User: The target is a bacterial ABC transporter domain-containing protein.

Target sequence: MNSEAAPWQHDHGRRDDGAVLSGRGLVKRYGTQHALAGIDIDIQAGDAVAIVGPSGSGKTSLLHVLAGILRADSGQIFLAGQRVDQLNERKRSELRRTEFGFVFQSGMLVAELSAEENVALPSLLGGKGRKESIEAGREWLAKLGLAGKEKRRPGELSGGEAQRVAIARALTHRPKVIFADEPTGALDTRTGRATMDALLAAAADSGAAVIVVTHDRELAEAMPRTVSIRDGLIATRLAA

Starting nanobody, numbered sequentially: EVQLVESGGGLVQAGGSLRLSCVASGITISNRILAWYRQPPGNERDWVATIVEEELDYADSVKGRFTVSRDNAKNTLYLQMNSLEPEDTATYYCWDYIYDIWGQGTLVTVSS

Folding the sequences together gives this model.
Amino acid sequence: MNSEAAPWQHDHGRRDDGAVLSGRGLVKRYGTQHALAGIDIDIQAGDAVAIVGPSGSGKTSLLHVLAGILRADSGQIFLAGQRVDQLNERKRSELRRTEFGFVFQSGMLVAELSAEENVALPSLLGGKGRKESIEAGREWLAKLGLAGKEKRRPGELSGGEAQRVAIARALTHRPKVIFADEPTGALDTRTGRATMDALLAAAADSGAAVIVVTHDRELAEAMPRTVSIRDGLIATRLAA
Amino acid sequence: EVQLVESGGGLVQAGGSLRLSCVASGITISNRILAWYRQPPGNERDWVATIVEEELDYADSVKGRFTVSRDNAKNTLYLQMNSLEPEDTATYYCWDYIYDIWGQGTLVTVSS
């Protein structure tokens, strides 16, 4: 257990509401159009949340702003009670590397690396030893149904298997939050459901919250919580 | 091997233009999260611009003067820099979000 504060934890703003990630009054503009027009959102530890909405609604922009990839034009973002939207770029980079995981629609694996090397790569680039990084990655691969496939390269894996490698990569450093942007959008329906189930189960096992942007309403409705966005604003919808 | 290689830097007079290139290998750049940063001499690295799918975001100091684009066929990210000022003097870096990988940088010097 690390008893010292990470570099980003000394921000002067604080919020003590039990949420692992929260946004307040988030605004994002592109020219005259508001991608986000004042979003308030709370994500609890261990939450699984689907963000849905039509094309151009702001759902992807919200994901990227919460993940610290894009900057909001105004508003506040809190991670584990610490305000993070005003961090300088060095601290933002550290936050993204240690606290967040990201899963893309296409997986975006390095073709020349094995599954275990792909999973280990973020840790290796962060300065961890190779043996430790590979062992942690193998544990995640096994949990994701890829035991025995650690040495395969992306071209030797099915689309669903490659996506599970990407999920393992996103979880290997034990983030607080996983951001998934259309994580099953390139998969057929059956493989997509299995892959989504694997993502949700792995996040729960890790204790990470997961935020999924998806156009697939059946998958979204099966998730414990769904948030609808239209014209950059939340239209609240409770999962039954 | 995943690499980002920047080029196109050089000496330019104030008011001039340069186009920087960042060529990626080992990864495809389409729909990736990529950014430009710069490090002025003796200072910390500053964010310049980010491209995420179709979304572009720019630091206030460069809005209206710098433009990011990508050419998927060439696997290359571009930074078009116009109306250059001496304060734009820096080493410019390309960055990939997924692997937190930086290029080696390309130096831009803007003289008055």
């Amino acid at each position: 257990m690390n008893s010292e504060a990470a570099p980003w934890q000394h921000d002067h703003g604080r919020r003590d509401d039990g949420a692992v990630l929260s946004g307040r009054g988030l605004v994002k503009r592109y020219g005259t159009q508001h991608a986000l027009a004042g979003i308030d959102i709370d994500i609890q530890a261990g939450d699984a949340v689907a963000i849905v909405g039509p094309s151009g609604s702001g759902k992807t922009s919200l994901l990227h702003v919460l993940a610290g990839i894009l900057r909001a034009d105004s508003g506040q973002i809190f991670l584990a009670g610490q305000r993070v939207d005003q961090l300088n770029e060095r601290k933002r980079s550290e936050l993204r590397r240690t606290e967040f995981g990201f899963v893309f629609q296409s997986g975006m694996l390095v073709a020349e690396l094995s599954a275990e090397e792909n999973v280990a790569l973020p840790s290796l680039l962060g300065g961890k030893g190779r043996k430790e990084s590979i062992e942690a990655g193998r544990e995640w691969l096994a949990k994701l149904g890829l035991a025995g496939k650690e040495k395969r390269r992306p071209g030797e894996l099915s689309g669903g298997e490659a996506q599970r490698v990407a999920i393992a990569r996103a979880l290997t450093h034990r983030p607080k939050v996983i951001f998934a942007d259309e994580p099953t959008g390139a998969l057929d329906t059956r493989t997509g459901r299995a892959t989504m189930d694997a993502l949700l189960a792995a996040a729960a096992d890790s204790g990470a919250a997961v935020i999924v942007v998806t156009h697939d309403r059946e998958l979204a409705e099966a998730m414990p919580r769904t948030v609808s966005i239209r014209d950059g604003l939340i239209a609240t919808r409770l999962a039954a | 091997e995943v690499q980002l290689v920047e080029s196109g830097g050089g000496l330019v007079q104030a008011g001039g233009s340069l186009r920087l290139s960042c060529v990626a290998s080992g990864i495809t750049i389409s729909n990736r999260i990529l950014a430009w940063y710069r490090q002025p001499p003796g200072n910390e690295r500053d964010w310049v611009a980010t491209i995420v799918e179709e979304e572009l975001d720019y630091a206030d100091s460069v809005k209206g003067r710098f433009t990011v684009s990508r050419d998927n066929a060439k696997n290359t990210l571009y930074l078009q820099m116009n109306s250059l000022e001496p304060e734009d003097t820096a080493t410019y870096y390309c960055w990939d979000y997924i692997y937190d990988i930086w290029g080696q940088g390309t130096l831009v010097t803007v003289s008055s």

Advisor: All structures and outcomes here are computed rather than measured, with each mutation's effect inferred from a predicted interface.

User: What does Leu56Gly/Ile101Tyr do to the starting nanobody?

Advisor: It is expected to reduce affinity. In CDR3, Ile101 rests against the target's Leu125, whereas tyrosine finds no stable partner. CDR2 position 56 only grazes the target either way, but neighboring Glu55 loses hydrogen bonds to the target's Ser61 and His64, perhaps because glycine loosens the loop.

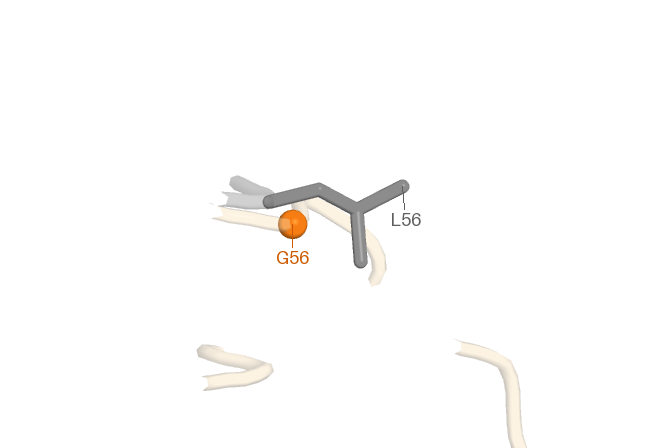
Leu56Gly has no target residue near enough to draw; close-ups show old side chains gray, new ones orange and target residues blue. Each close-up shows one of several predicted models, with close polar atoms joined by dashes; a bond that most other predictions lack is treated as absent in the text.

User: What about Glu54Gly/Tyr97Leu?

Advisor: Predicted affinity is essentially unchanged, so the starting design remains the template. Neither residue at CDR2 position 54 holds a contact. In CDR3, Tyr97 lies against the target's Ile69, Arg96 and Phe102, while the smaller leucine keeps only Ile69. A new contact between the binder's Ile98 and the target's Arg169 may compensate.

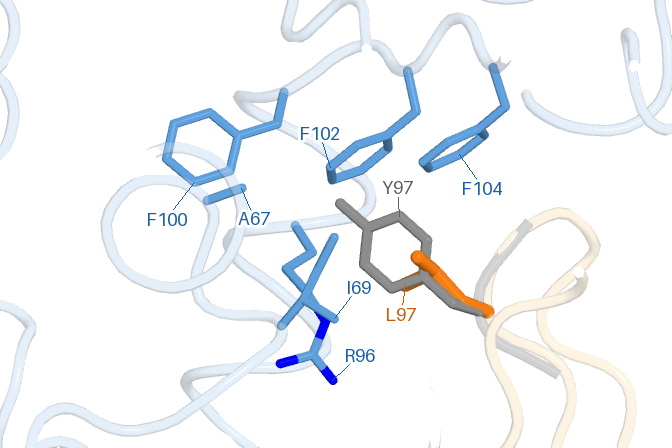
Tyr97Leu is shown with target residues Ile69, Arg96 and Phe102.

User: And Asp57Ala/Tyr97Leu?

Advisor: This candidate is expected to reduce affinity. Alanine cannot maintain CDR2 Asp57's salt bridge to the target's Lys28, and the binder's Glu55 and Tyr99 each lose a hydrogen bond. Leu97 touches the target's Ile69 and Arg96. Since it was tolerated in the previous candidate, the missing charge is the likelier cause.

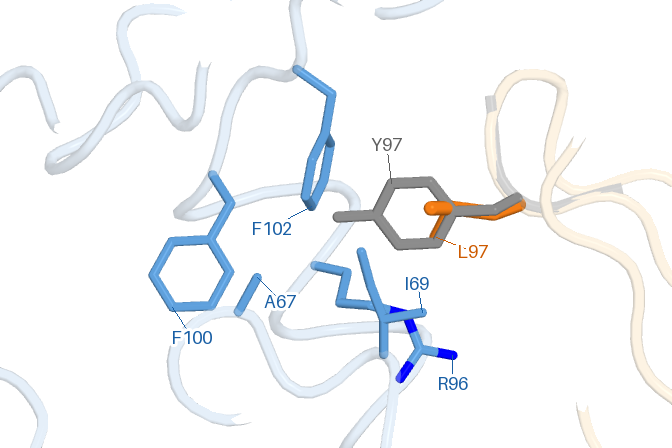
Tyr97Leu appears beside target residues Ile69, Arg96 and Phe102.

User: How does Val52Leu fare alone?

Advisor: A reduction in affinity is expected. Both side chains at this CDR2 position sit against the target's His64 and Leu70, but the binder's Glu55 loses its hydrogen bond to His64, and framework Trp47 leaves the target's Glu89. The longer leucine may nudge its neighbors out of place.

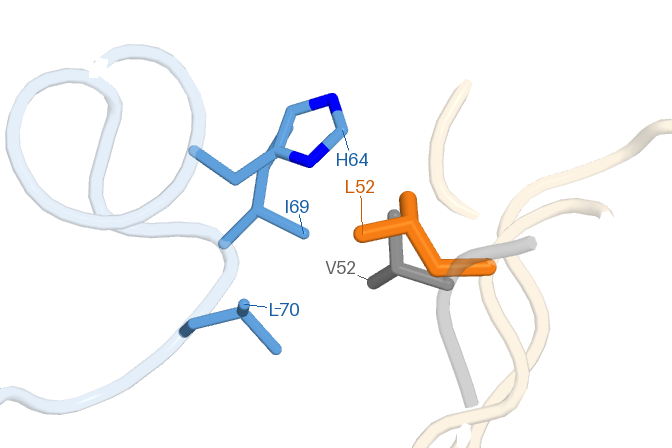
Val52Leu is drawn with target residues His64, Ile69 and Leu70.

User: What happens with Gly26Gln/Tyr97Gln?

Advisor: Expected affinity falls sharply. In the template, CDR1 Gly26 skims the target's Val110 and Glu112, and Tyr97 covers its Ile69, Arg96 and Phe102. The candidate cannot be placed reliably on the target, so there are no new contacts to explain the loss or assign it to either mutation.

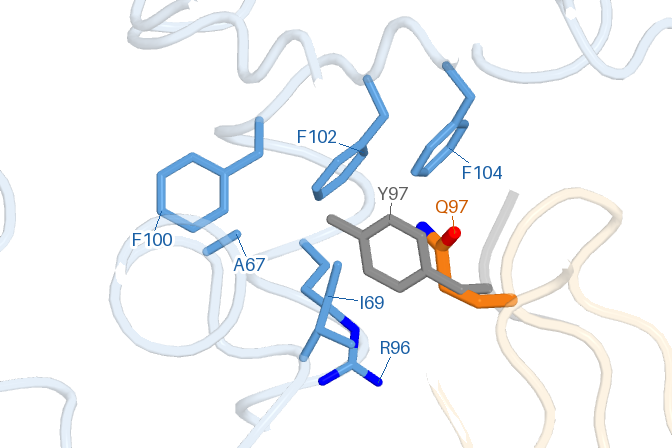
Tyr97Gln is shown near target residues Ile69, Arg96 and Phe102.

User: What does Ile98Leu do?

Advisor: It is expected to enhance affinity greatly, and becomes the template. In CDR3, Ile98 contacts the target's Phe104 and Met108; leucine keeps Phe104 and reaches Arg169 instead. The binder's Tyr99 also gains contact with the target's Leu125. Leucine is similarly hydrophobic but branches farther from the backbone, which probably suits the shape of this patch.

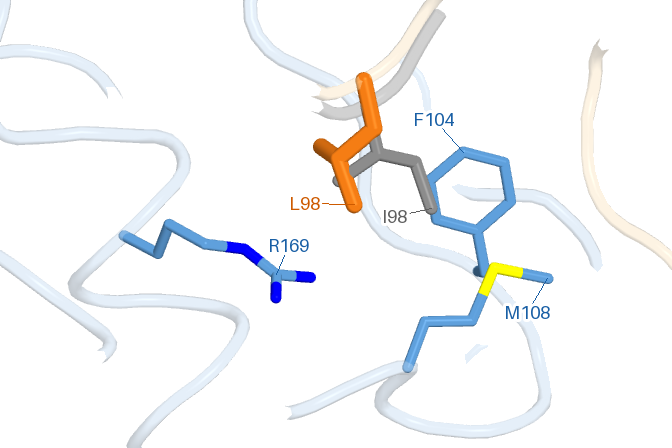
Ile98Leu appears with target residues Phe104, Met108 and Arg169.

User: Next is Thr28Ser/Arg32Gly/Glu53Arg/Leu56Thr.

Advisor: Together they are expected to enhance affinity, and all four enter the template. In CDR2, Glu53 sits near a like charge, the target's Asp181. Arginine turns that repulsion into a salt bridge and also lies against the target's His64. In CDR1, Gly32 gives up most of Arg32's contact with the target's Met108, while Ser28 and Thr56 only brush the surface. The charge reversal is a plausible driver, though no candidate isolates it.

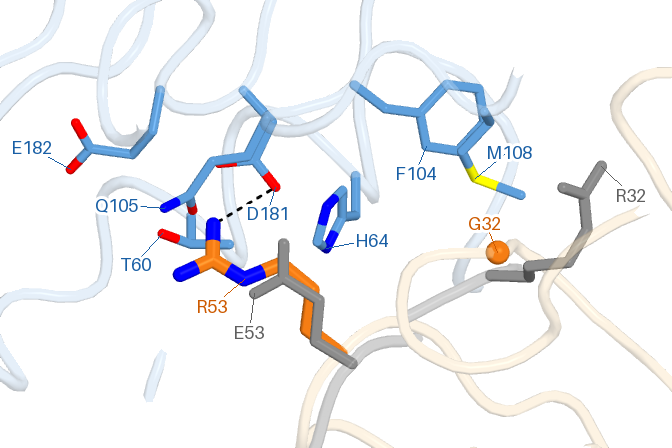
Glu53Arg and Arg32Gly are drawn with target residues His64, Phe104, Met108 and Asp181.

User: What about Asn31Asp/Tyr97Gln?

Advisor: The pair is expected to enhance affinity and is carried forward. In CDR1, Asp31 keeps asparagine's hydrogen bond to the target's Ser106 and adds bonds to the backbone of Gln105 and Ser106, a good use for a carboxylate. Gln97 gives up the target's Phe102 but hydrogen-bonds to its Arg96 and Ser93 backbone. The binder's Asp57 and Tyr58 also engage the target's Arg71, although framework Tyr37 leaves the target's Glu89. Gln97's earlier setback therefore seems to depend on Gly26Gln or the older template.

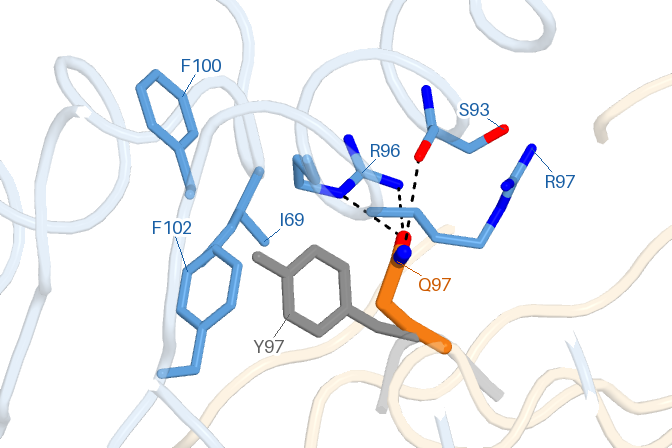
Tyr97Gln is shown with target residues Ser93, Arg96 and Phe102.

User: And Gly32Val/Tyr99Glu?

Advisor: A large reduction in affinity is expected. CDR3 Tyr99 nestles among the target's Val110, Leu121, Leu125 and Arg169, hydrogen-bonding to Arg169 and the Met108 backbone. Glutamate hardly reaches this largely hydrophobic site and forms no salt bridge with Arg169. Val32 gains contact with the target's Met108, but the binder's Asp31 loses part of its hold. The missing ring probably matters most.

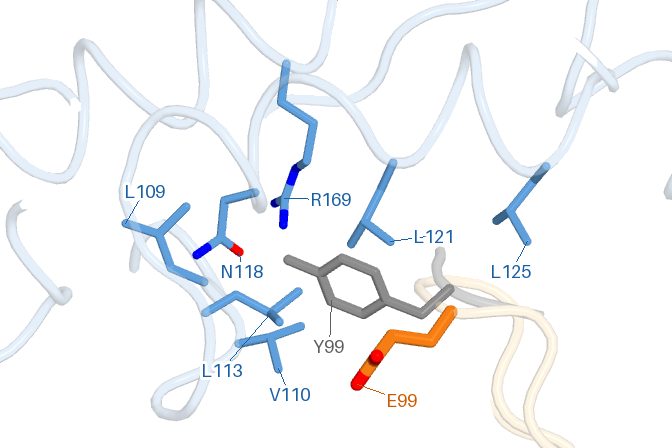
Tyr99Glu appears among target residues Val110, Leu121, Leu125 and Arg169.

User: How does Asp31Arg/Tyr58Leu compare?

Advisor: Its expected affinity is lower than the template's. Arg31 hydrogen-bonds to the target's Gln105 but loses aspartate's bonds to Ser106 and the nearby backbone, probably because a long hydrogen-bond donor cannot replace a short acceptor. Just past the CDR2 turn, Leu58 lacks the backbone hydrogen bond that Tyr58 makes to the target's Arg71.

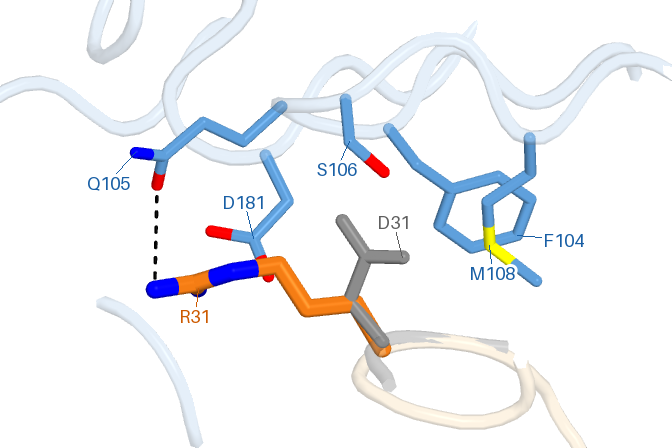
Asp31Arg is drawn beside target residues Gln105 and Ser106.

User: What follows from Gly32Tyr/Arg53Leu/Glu54Gly/Gln97Asp?

Advisor: These mutations are expected to reduce affinity substantially. Leu53 still touches the target's His64, but loses arginine's salt bridge to Asp181 and its hydrogen bonds to Gln105 and the Asp181 backbone. Tyr32 settles on the target's Met108, which the binder's Leu98 no longer contacts. Asp97 gains a salt bridge with the target's Arg96, evidently too little to compensate, and position 54 remains unengaged.

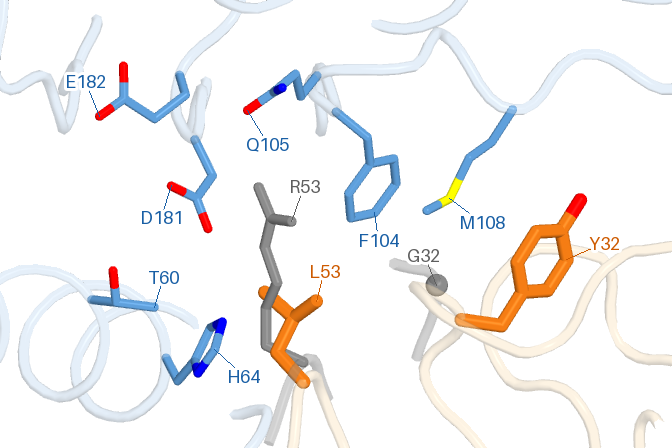
Arg53Leu and Gly32Tyr are shown with target residues His64, Gln105, Met108 and Asp181.

User: And Ser30Lys/Gly32Tyr/Arg53Leu/Gln97Asp?

Advisor: Expected affinity again drops steeply. CDR1 Lys30 loses serine's light touch on the target's Ser106. Tyr32 hydrogen-bonds to the target's Met108 backbone and Asp97 pairs with its Arg96, but Arg53's polar network is gone, as are Asp31's bonds to the target backbone. Every larger replacement for Gly32 has coincided with weakened Asp31 contacts, which suggests crowding, although other mutations were always present.

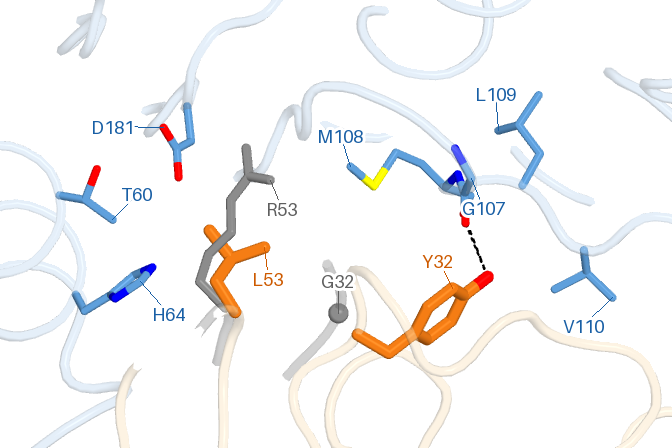
Arg53Leu and Gly32Tyr appear with target residues His64, Met108 and Asp181.

User: What does Asp96Ser/Leu98Tyr do?

Advisor: It is expected to reduce affinity. In CDR3, Ser96 loses aspartate's faint contact with the target's Met108. Tyr98 keeps the target's Phe104 and Arg169 but leaves Met108. It hydrogen-bonds to Arg169 while the binder's Tyr99 loses its own bond there, and the binder's Ile33 comes off Phe104. The ring may be displacing useful contacts.

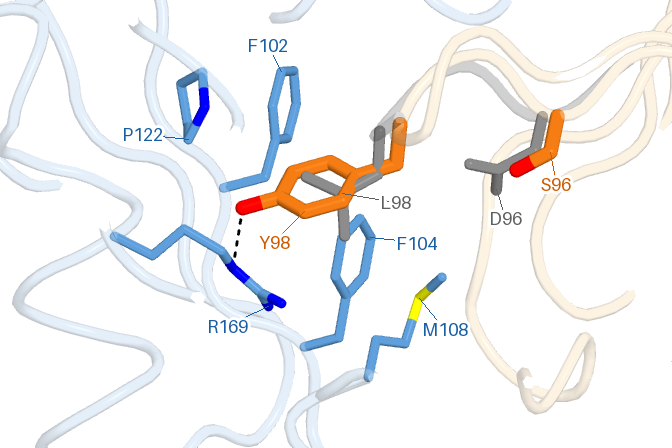
Leu98Tyr and Asp96Ser are drawn with target residues Phe104, Met108 and Arg169.

User: What about Asp57Tyr/Tyr99Asn?

Advisor: Affinity is expected to be greatly reduced, and no dependable binding arrangement emerges. In the template, Asp57 forms salt bridges with the target's Lys28 and Arg71, and Tyr99 fills the site around its Val110, Leu121 and Leu125. Removing both the charge and the ring plausibly undoes two anchors, but their shares cannot be separated.

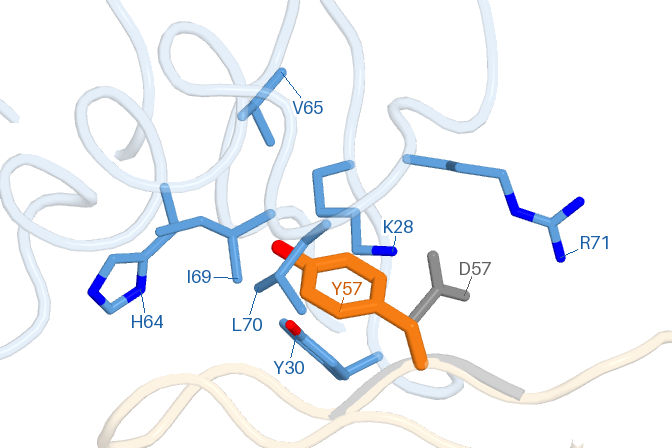
Asp57Tyr, laid onto the template's pose, is shown with target residues Lys28, Leu70 and Arg71.

User: Which design comes out best overall?

Advisor: The template carrying Thr28Ser/Asn31Asp/Arg32Gly/Glu53Arg/Leu56Thr/Tyr97Gln/Ile98Leu. Its interface is confidently modelled, and it is expected to have much higher affinity than the starting nanobody.

Final sequence: EVQLVESGGGLVQAGGSLRLSCVASGISISDGILAWYRQPPGNERDWVATIVREETDYADSVKGRFTVSRDNAKNTLYLQMNSLEPEDTATYYCWDQLYDIWGQGTLVTVSS

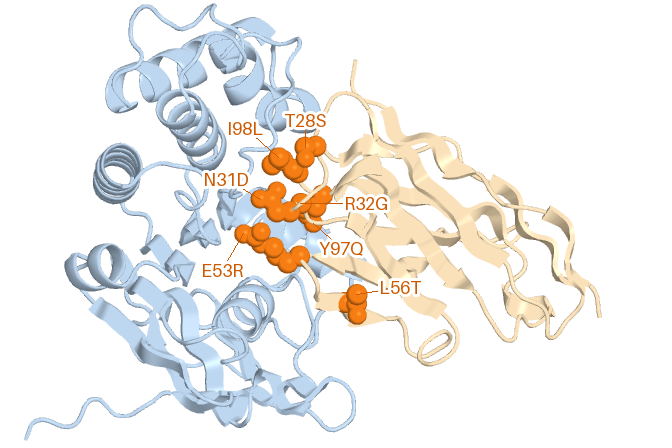
The final complex shows the target in pale blue and the binder in pale orange, with side chains that differ from the start as orange spheres.

User: What does this target want from a binder?

Advisor: The predictions favor a hydrophobic center surrounded by well-matched polar contacts. In CDR3, they favor leucine at 98 against the target's Phe104, Met108 and Arg169, the only gain traced to a single mutation, and tyrosine at 99 among its Val110, Leu121 and Leu125. Position 97 is more adaptable, with glutamine able to hydrogen-bond to the target's Ser93 and Arg96.

In CDR2, they favor compact Val52, positive Arg53 opposite the target's Asp181, and negative Asp57 opposite its Lys28 and Arg71. The binder's Glu55 hydrogen-bonds to the target's Tyr30, Ser61 and His64. In CDR1, Asp31 suits the target's Gln105–Ser106 backbone, while Ile33 covers its Ile69, Phe102 and Phe104.

The predictions discourage leucine at binder position 52 and, less certainly because those mutations came in combinations, bulk at 32, a ring at 98, smaller polar residues at 99, and removing or reversing the favored charges at 31, 53 and 57.